The starting design is an antibody Fv that sits against a strand and an adjoining loop of its target, a DUF3088 family protein from an unclassified Ensifer. All structures and binding changes here are computed rather than measured, reflecting how a structure prediction model judges each mutant's interface.

Target: MTTQKLFLLTPGFEADGEKQFCPDCMLLEGVLAVFGQETAGLEVVRVPFAKPRKLLVDLVGEEHQSCPALVREVNGRLVAIDDPKQILAVLHEDFGIPTARGMA

Starting design: VH: EVQLQQPGPVLVKPGASVRMSCKASGYNIKNYFMNWVKQSHGKSLEWIGIISPAFGTTKYNQKFKGKATLTVDTSSSTAYMELNSLTSEDSAVYYCTRGVPSIYSKNGTSYWGQGTSVTVSS VL: DVVLTQTPLSLPVNIGDQASISCKSTKSLHLVDGISNLDWYLQKPGQSPQLLIYLASNRASGVPDRFSGSGSGTDFTLKISRVEAEDLGVYYCFQMSGTYTFGSGTKLEIK

The two are predicted to dock like this:
Amino acid sequence: MTTQKLFLLTPGFEADGEKQFCPDCMLLEGVLAVFGQETAGLEVVRVPFAKPRKLLVDLVGEEHQSCPALVREVNGRLVAIDDPKQILAVLHEDFGIPTARGMA
Amino acid sequence: EVQLQQPGPVLVKPGASVRMSCKASGYNIKNYFMNWVKQSHGKSLEWIGIISPAFGTTKYNQKFKGKATLTVDTSSSTAYMELNSLTSEDSAVYYCTRGVPSIYSKNGTSYWGQGTSVTVSS
Amino acid sequence: DVVLTQTPLSLPVNIGDQASISCKSTKSLHLVDGISNLDWYLQKPGQSPQLLIYLASNRASGVPDRFSGSGSGTDFTLKISRVEAEDLGVYYCFQMSGTYTFGSGTKLEIK
Repeated sequence: MTTQKLFLLTPGFEADGEKQFCPDCMLLEGVLAVFGQETAGLEVVRVPFAKPRKLLVDLVGEEHQSCPALVREVNGRLVAIDDPKQILAVLHEDFGIPTARGMA
Repeated sequence: EVQLQQPGPVLVKPGASVRMSCKASGYNIKNYFMNWVKQSHGKSLEWIGIISPAFGTTKYNQKFKGKATLTVDTSSSTAYMELNSLTSEDSAVYYCTRGVPSIYSKNGTSYWGQGTSVTVSS
Repeated sequence: DVVLTQTPLSLPVNIGDQASISCKSTKSLHLVDGISNLDWYLQKPGQSPQLLIYLASNRASGVPDRFSGSGSGTDFTLKISRVEAEDLGVYYCFQMSGTYTFGSGTKLEIK
């Protein structure tokens, strides 16, 4: 039973006339790939670059749709964490991934 | 346009079970928490439990663990509460309610059903 | 368990008076980022409750600006700057830290 959803931009989107990716989202994709066993219970939702990012906006509103975003239920409320350092800290505490060297 | 529709009064016998509905319209029930609240006549409000289909969470007030069971049918946009082993102390009005979902909401509000009156009579 | 103590339990007022209702928690209601997880509801006679204030100080949609909430941590206040007849009913605070509980209620009545 999971109380969290991690929203990431789909890798390899077009912006400003070129293919790009979100560096912070790719960091988390790497964590998920390497520590997939630990994070197996984490729901990951990949959304397009173009706004509105409906799946995220429906939970936390248009002003909080930047990715990456870890949406958590905390005491009956939805809270979004969009700082990769804070997201990694939560993943360490809740899923047991190793600590991120130099970011804690 | 957001509405929570609850059935009208029900009369039940002691020892029976009752399952009451809360039909949601005007929003996607999957994306929100649903709370259930008891109010005995002339008394304060008492929280029973909360269910979230999106996060798979169900939490109960300890007093209602084993008494109440919360479920959601997302295809019919309906939340349910079942009360078992009814006694006269279960006679009350029961509300379903959807609160403000996130800490980021501006101009948020809550929505409440009209309440289902349950009378347990011998 | 978290207990919410509301004072007063009964509050007779005249139309136009200021009213103030206190809600004190046995445990800090801090959620995140300095935000306290305390809501205020009004239940008018014969009606379902309605949200007035969420997260201690945010006025709910459609709620007149004569209603305000303040406080943090364990001590919270609901104020009505000028009471109107439509404000009659029972006011409840509600918290969601650990167990979820309502206060015992404050009945606002016209004197």

Numbering runs sequentially along each chain. Binder residues are marked VH or VL, and unmarked residues belong to the target.

In CDR-H3, VH P101 and VH I103 form backbone hydrogen bonds with the backbone of L78, whose side chain meets VH F33 and VH F55. Next door, R77 makes a salt bridge with VL D39, hydrogen-bonds to VL N37 and rests against VL L31, VL L55 and VL M96. This is the first working design.

VH I103 lies against R77 and V79 as well as bonding to L78. What does the replacement VH I103V do?

Prediction: The mutant ranks lower and is set aside. The model cannot place it reliably, so any explanation is tentative, but valine may be too short to fill the space beside R77 and V79.

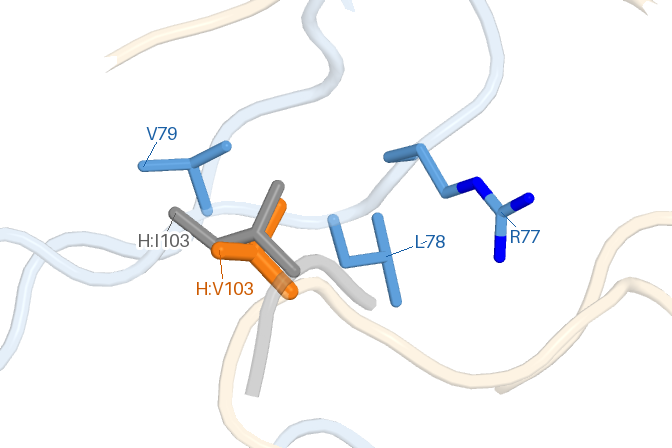
VH I103V beside R77, L78 and V79, with the old side chain gray, the new one orange and target residues blue. Here and below, any dashes link polar atoms that lie close in one sampled model; only those that persist from model to model count as bonds in the text.

VH Y32, in CDR-H1, only grazes D58. How does VH Y32R fare?

Prediction: Predicted affinity falls sharply, and tyrosine stays. No dependable bound arrangement emerges. So slight a contact does not explain the loss, though the ring may support its own loop.

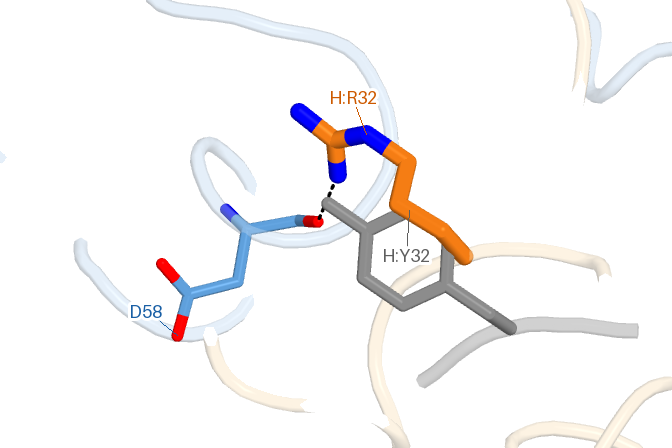
VH Y32R near the target's D58.

VH S102, in CDR-H3, touches L78. What follows from VH S102F?

Prediction: Predicted affinity rises, and the replacement enters the working design. The ring keeps L78 and reaches V60, H64 and A80, probably covering a largely nonpolar patch beyond serine's reach. Elsewhere, VH F55 and VH T57 pick up E73, while VH Y104 lets go of V79 and A80.

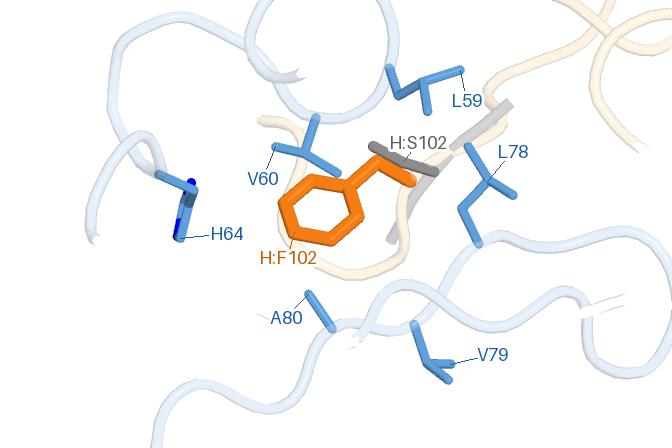
VH S102F among L59, V60, H64, L78, V79 and A80.

VL G98, in CDR-L3, brushes N75. What is the effect of VL G98Y?

Prediction: This mutant ranks lower, so glycine remains. Tyrosine finds no lasting partner on the target; VL L31 gains contact with N75, but VL Y100 stops packing against G76. The loop may give up useful flexibility for little return.

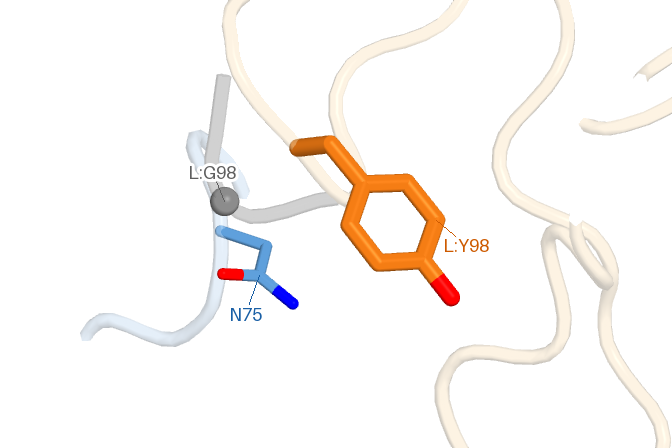
VL G98Y near the target's N75.

VH F55, in CDR-H2, now nestles among T3, Q4, K5, E73 and L78. Where does VH F55D rank?

Prediction: Lower than the working design, which is retained. Aspartate only skims T2 and T3, while VH F33 loses R77 and L78 and VH N31 loses D58. A short, charged group probably cannot replace the ring's broad surface, especially near acidic E73.

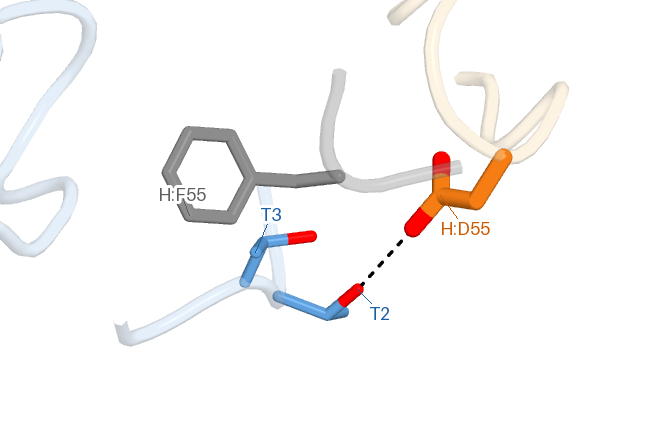
VH F55D with T2 and T3, the old binder laid onto the new pose.

VH F102 covers V60, H64, L78 and A80. What happens with VH F102L?

Prediction: Predicted affinity falls steeply, and phenylalanine is kept. The mutant has no trustworthy placement. Branched leucine may fit this patch less well than a flat ring; lost bulk alone is an incomplete explanation, since the design with serine does dock.

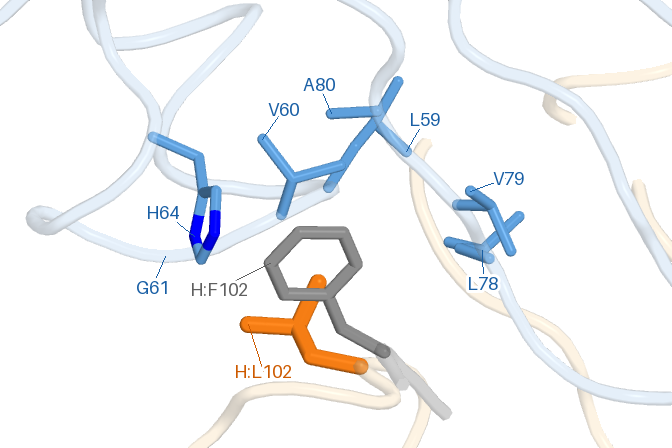
VH F102L among L59, V60, G61, H64, L78, V79 and A80.

VL L55, in CDR-L2, rests against R77. How does VL L55E compare?

Prediction: It ranks far lower and is dropped, with no convincing complex to inspect. Although glutamate can pair with arginine, R77 already has VL D39. Another acid may crowd negative charge together while removing nonpolar support.

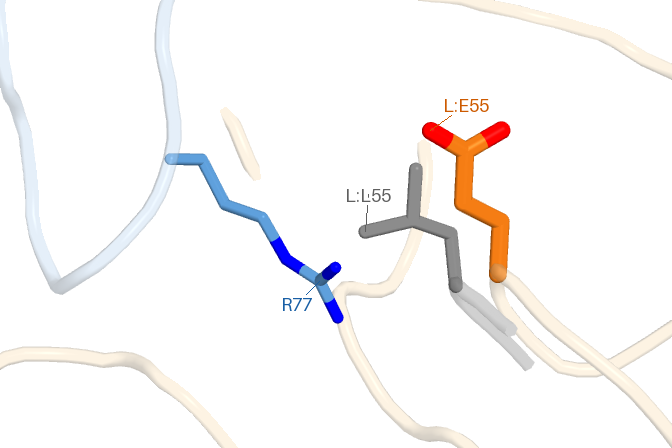
VL L55E beside R77, the mutant laid onto the earlier design's pose.

VH P101 touches L78 and shares a backbone hydrogen bond with it. What does VH P101K do?

Prediction: The mutant ranks higher and becomes the working design. Lysine preserves those interactions, lies along L59 and hydrogen-bonds to the backbone of D58 and L59. Its length likely lets the amino group reach carbonyl oxygens at the end of that helix.

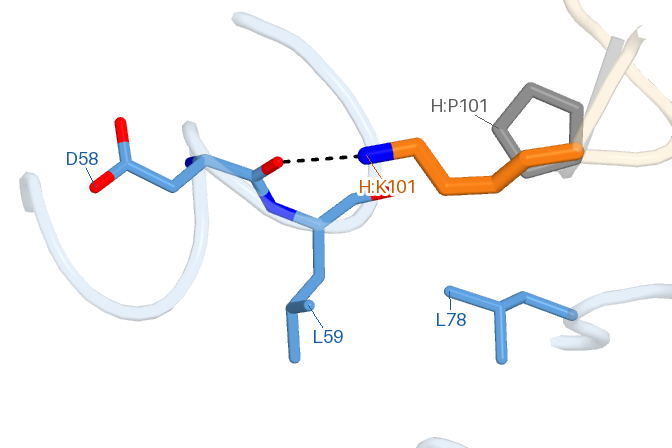
VH P101K with D58, L59 and L78.

VH I103 still contacts R77 and V79 and pairs with the L78 backbone. What comes of VH I103P?

Prediction: There is a large fall in predicted affinity, so isoleucine stays. The model settles on no reliable pose. Proline lacks an amide hydrogen and restricts the backbone, which plausibly disrupts pairing with the target strand.

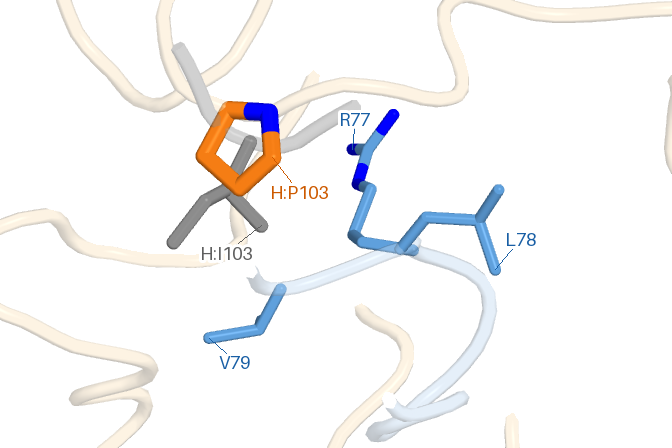
VH I103P beside R77, L78 and V79.

VH S52, in CDR-H2, hydrogen-bonds to E73. How does VH S52F fare?

Prediction: Predicted affinity rises, and the replacement is carried forward. The ring trades that bond for contact with L78. VH F55 also gains a backbone hydrogen bond with T2, and VH Y104 meets H64. Burying more of L78, together with these adjustments, seems to outweigh the lost polar contact.

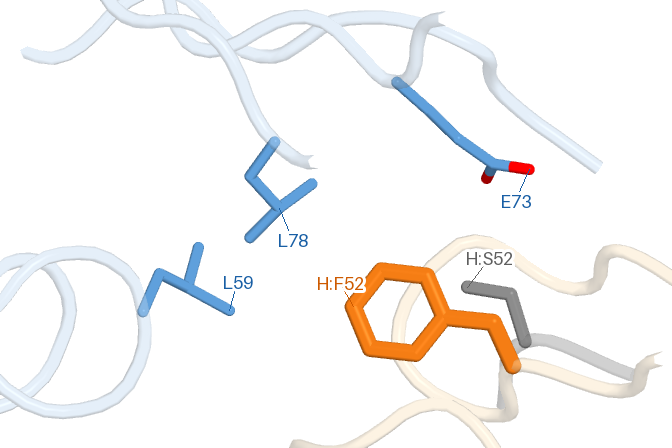
VH S52F with L59, E73 and L78.

With VH F52 leaning on L78, what is the result of VH F52N?

Prediction: The mutant ranks far lower, leaving phenylalanine in place. Asparagine holds no consistent target contact. Although VL L31 gains N75, VH F33 loses R77, and the hydrogen bonds from VH A54 to K5 and from VH F55 to T2 disappear. The ring may therefore help seat the whole loop.

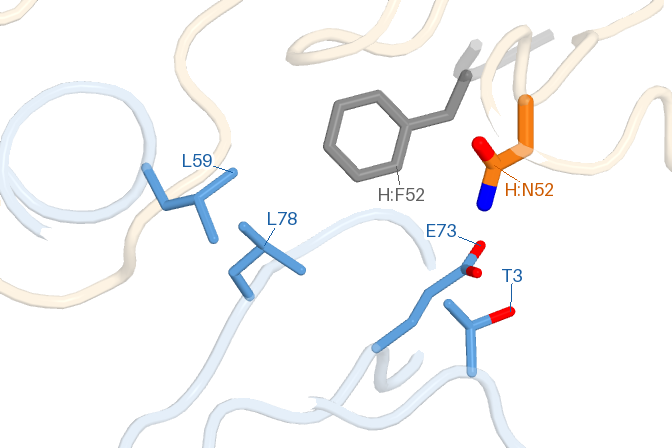
VH F52N with T3, L59, E73 and L78.

VL M96, in CDR-L3, lies against R77. What does VL M96T change?

Prediction: Predicted affinity falls, and methionine stays. Threonine hydrogen-bonds to the N75 backbone but leaves R77. Among other shifts, VH F55 loses T2, while VH N31 gains L59. The new bond apparently does not repay the lost contacts.

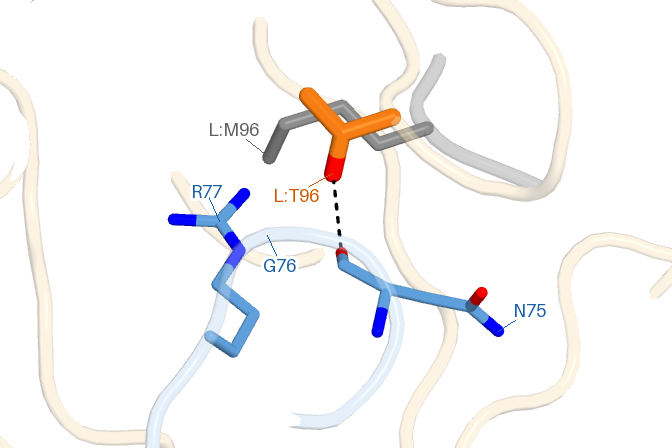
VL M96T beside N75, G76 and R77.

Starting again from VL M96 against R77, where does VL M96Q rank?

Prediction: About level with the working design, which stays as it is. Glutamine hydrogen-bonds to R77 and to the N75 backbone. Being close to methionine in length, it still reaches the arginine, and its polar contacts seem an even trade for packing.

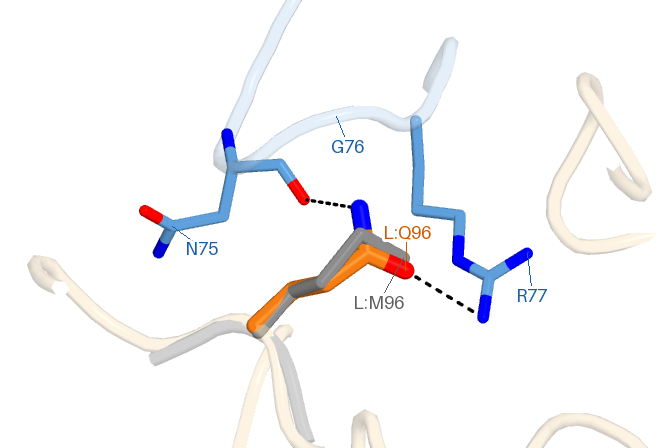
VL M96Q beside N75, G76 and R77.

VH I50, in CDR-H2, makes only glancing contact with G76. What about VH I50V?

Prediction: Predicted affinity is essentially unchanged, and the replacement is not adopted. Valine has no persistent target contact, and packing against N75 passes from VL Y100 to VL L31. The missing methyl group probably contributes little here.

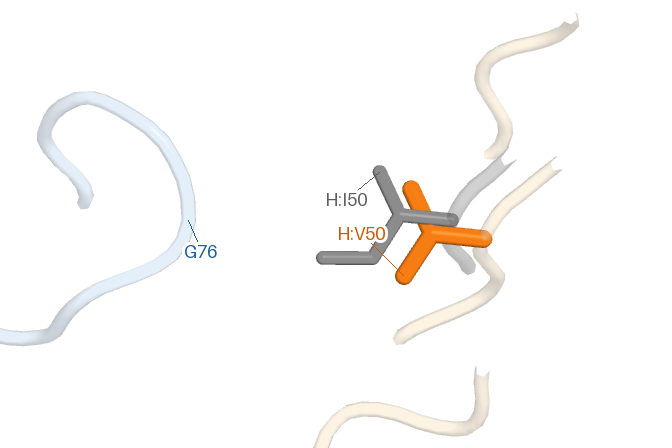
VH I50V near the target's G76.

VH F55 now touches T2, T3, Q4, K5, L59, E73 and L78, and bonds to the T2 backbone. What follows from VH F55Y?

Prediction: The mutant ranks lower, so phenylalanine remains. Tyrosine keeps most of these neighbours, adds V71 and R72 and hydrogen-bonds to the V71 backbone, but loses T2. Packing also lapses between VH T57 and E73, VH F102 and V79, and VH Y104 and H64. Accommodating the hydroxyl may shift the wider interface.

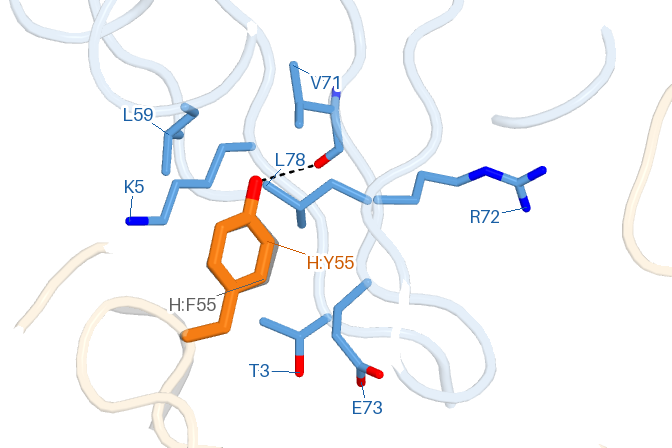
VH F55Y among T3, K5, L59, V71, R72, E73 and L78.

VL M96 still flanks R77. How does VL M96W compare?

Prediction: Predicted affinity falls a long way, and the replacement is discarded. No well-defined complex appears. Since glutamine is tolerated, the likely problem is that a bulky, rigid indole cannot fit a space suited to a slender chain.

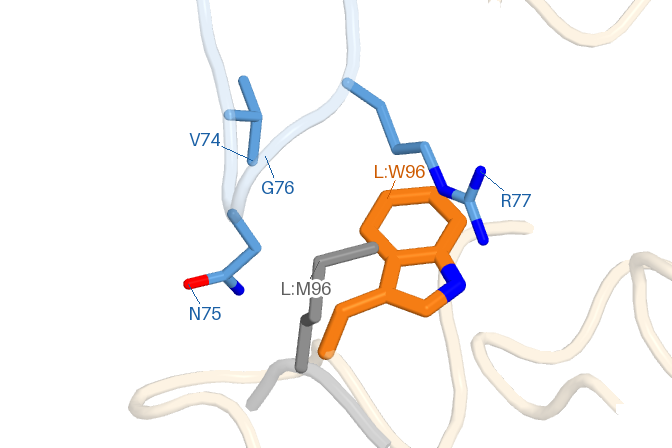
VL M96W with V74, N75, G76 and R77, the mutant laid onto the earlier design's pose.

The best design overall is VH S52F/P101K/S102F with VL unchanged. It ranks far higher than the start, and its interface is predicted with confidence.

Final design: VH: EVQLQQPGPVLVKPGASVRMSCKASGYNIKNYFMNWVKQSHGKSLEWIGIIFPAFGTTKYNQKFKGKATLTVDTSSSTAYMELNSLTSEDSAVYYCTRGVKFIYSKNGTSYWGQGTSVTVSS VL: DVVLTQTPLSLPVNIGDQASISCKSTKSLHLVDGISNLDWYLQKPGQSPQLLIYLASNRASGVPDRFSGSGSGTDFTLKISRVEAEDLGVYYCFQMSGTYTFGSGTKLEIK

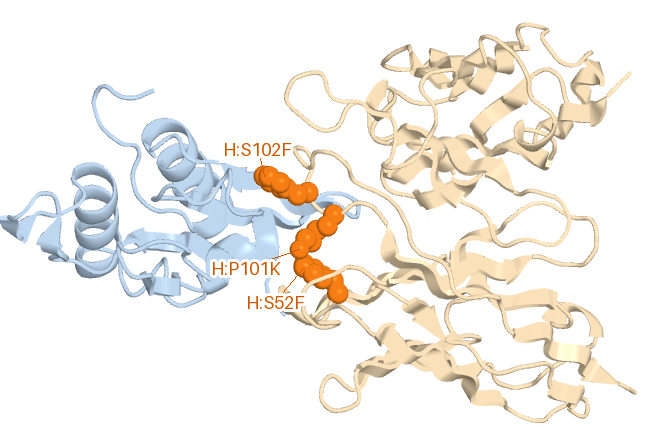
The whole final complex, target pale blue and binder pale orange, with side chains that differ from the start as orange spheres.

The predictions favor a binder built around the target's R77 and L78. On the L78 side, they favor phenylalanine at VH 52, VH 55 and VH 102, lysine at VH 101 to reach the helix backbone, and isoleucine at VH 103 with its backbone free to pair with the strand. Around R77, the favored design keeps VL D39 and VL N37 as polar partners, nonpolar leucine at VL 55, and a long, flexible methionine or glutamine at VL 96.

They disfavor acids at VH 55 or VL 55, tyrosine at VH 55, smaller residues in place of the VH phenylalanines, valine or proline at VH 103, and short or bulky residues at VL 96. VH Y32 and VL G98 also appear worth keeping despite their faint contacts. An added hydrogen bond does not by itself raise predicted affinity; the favored replacements all add packing on or near L78.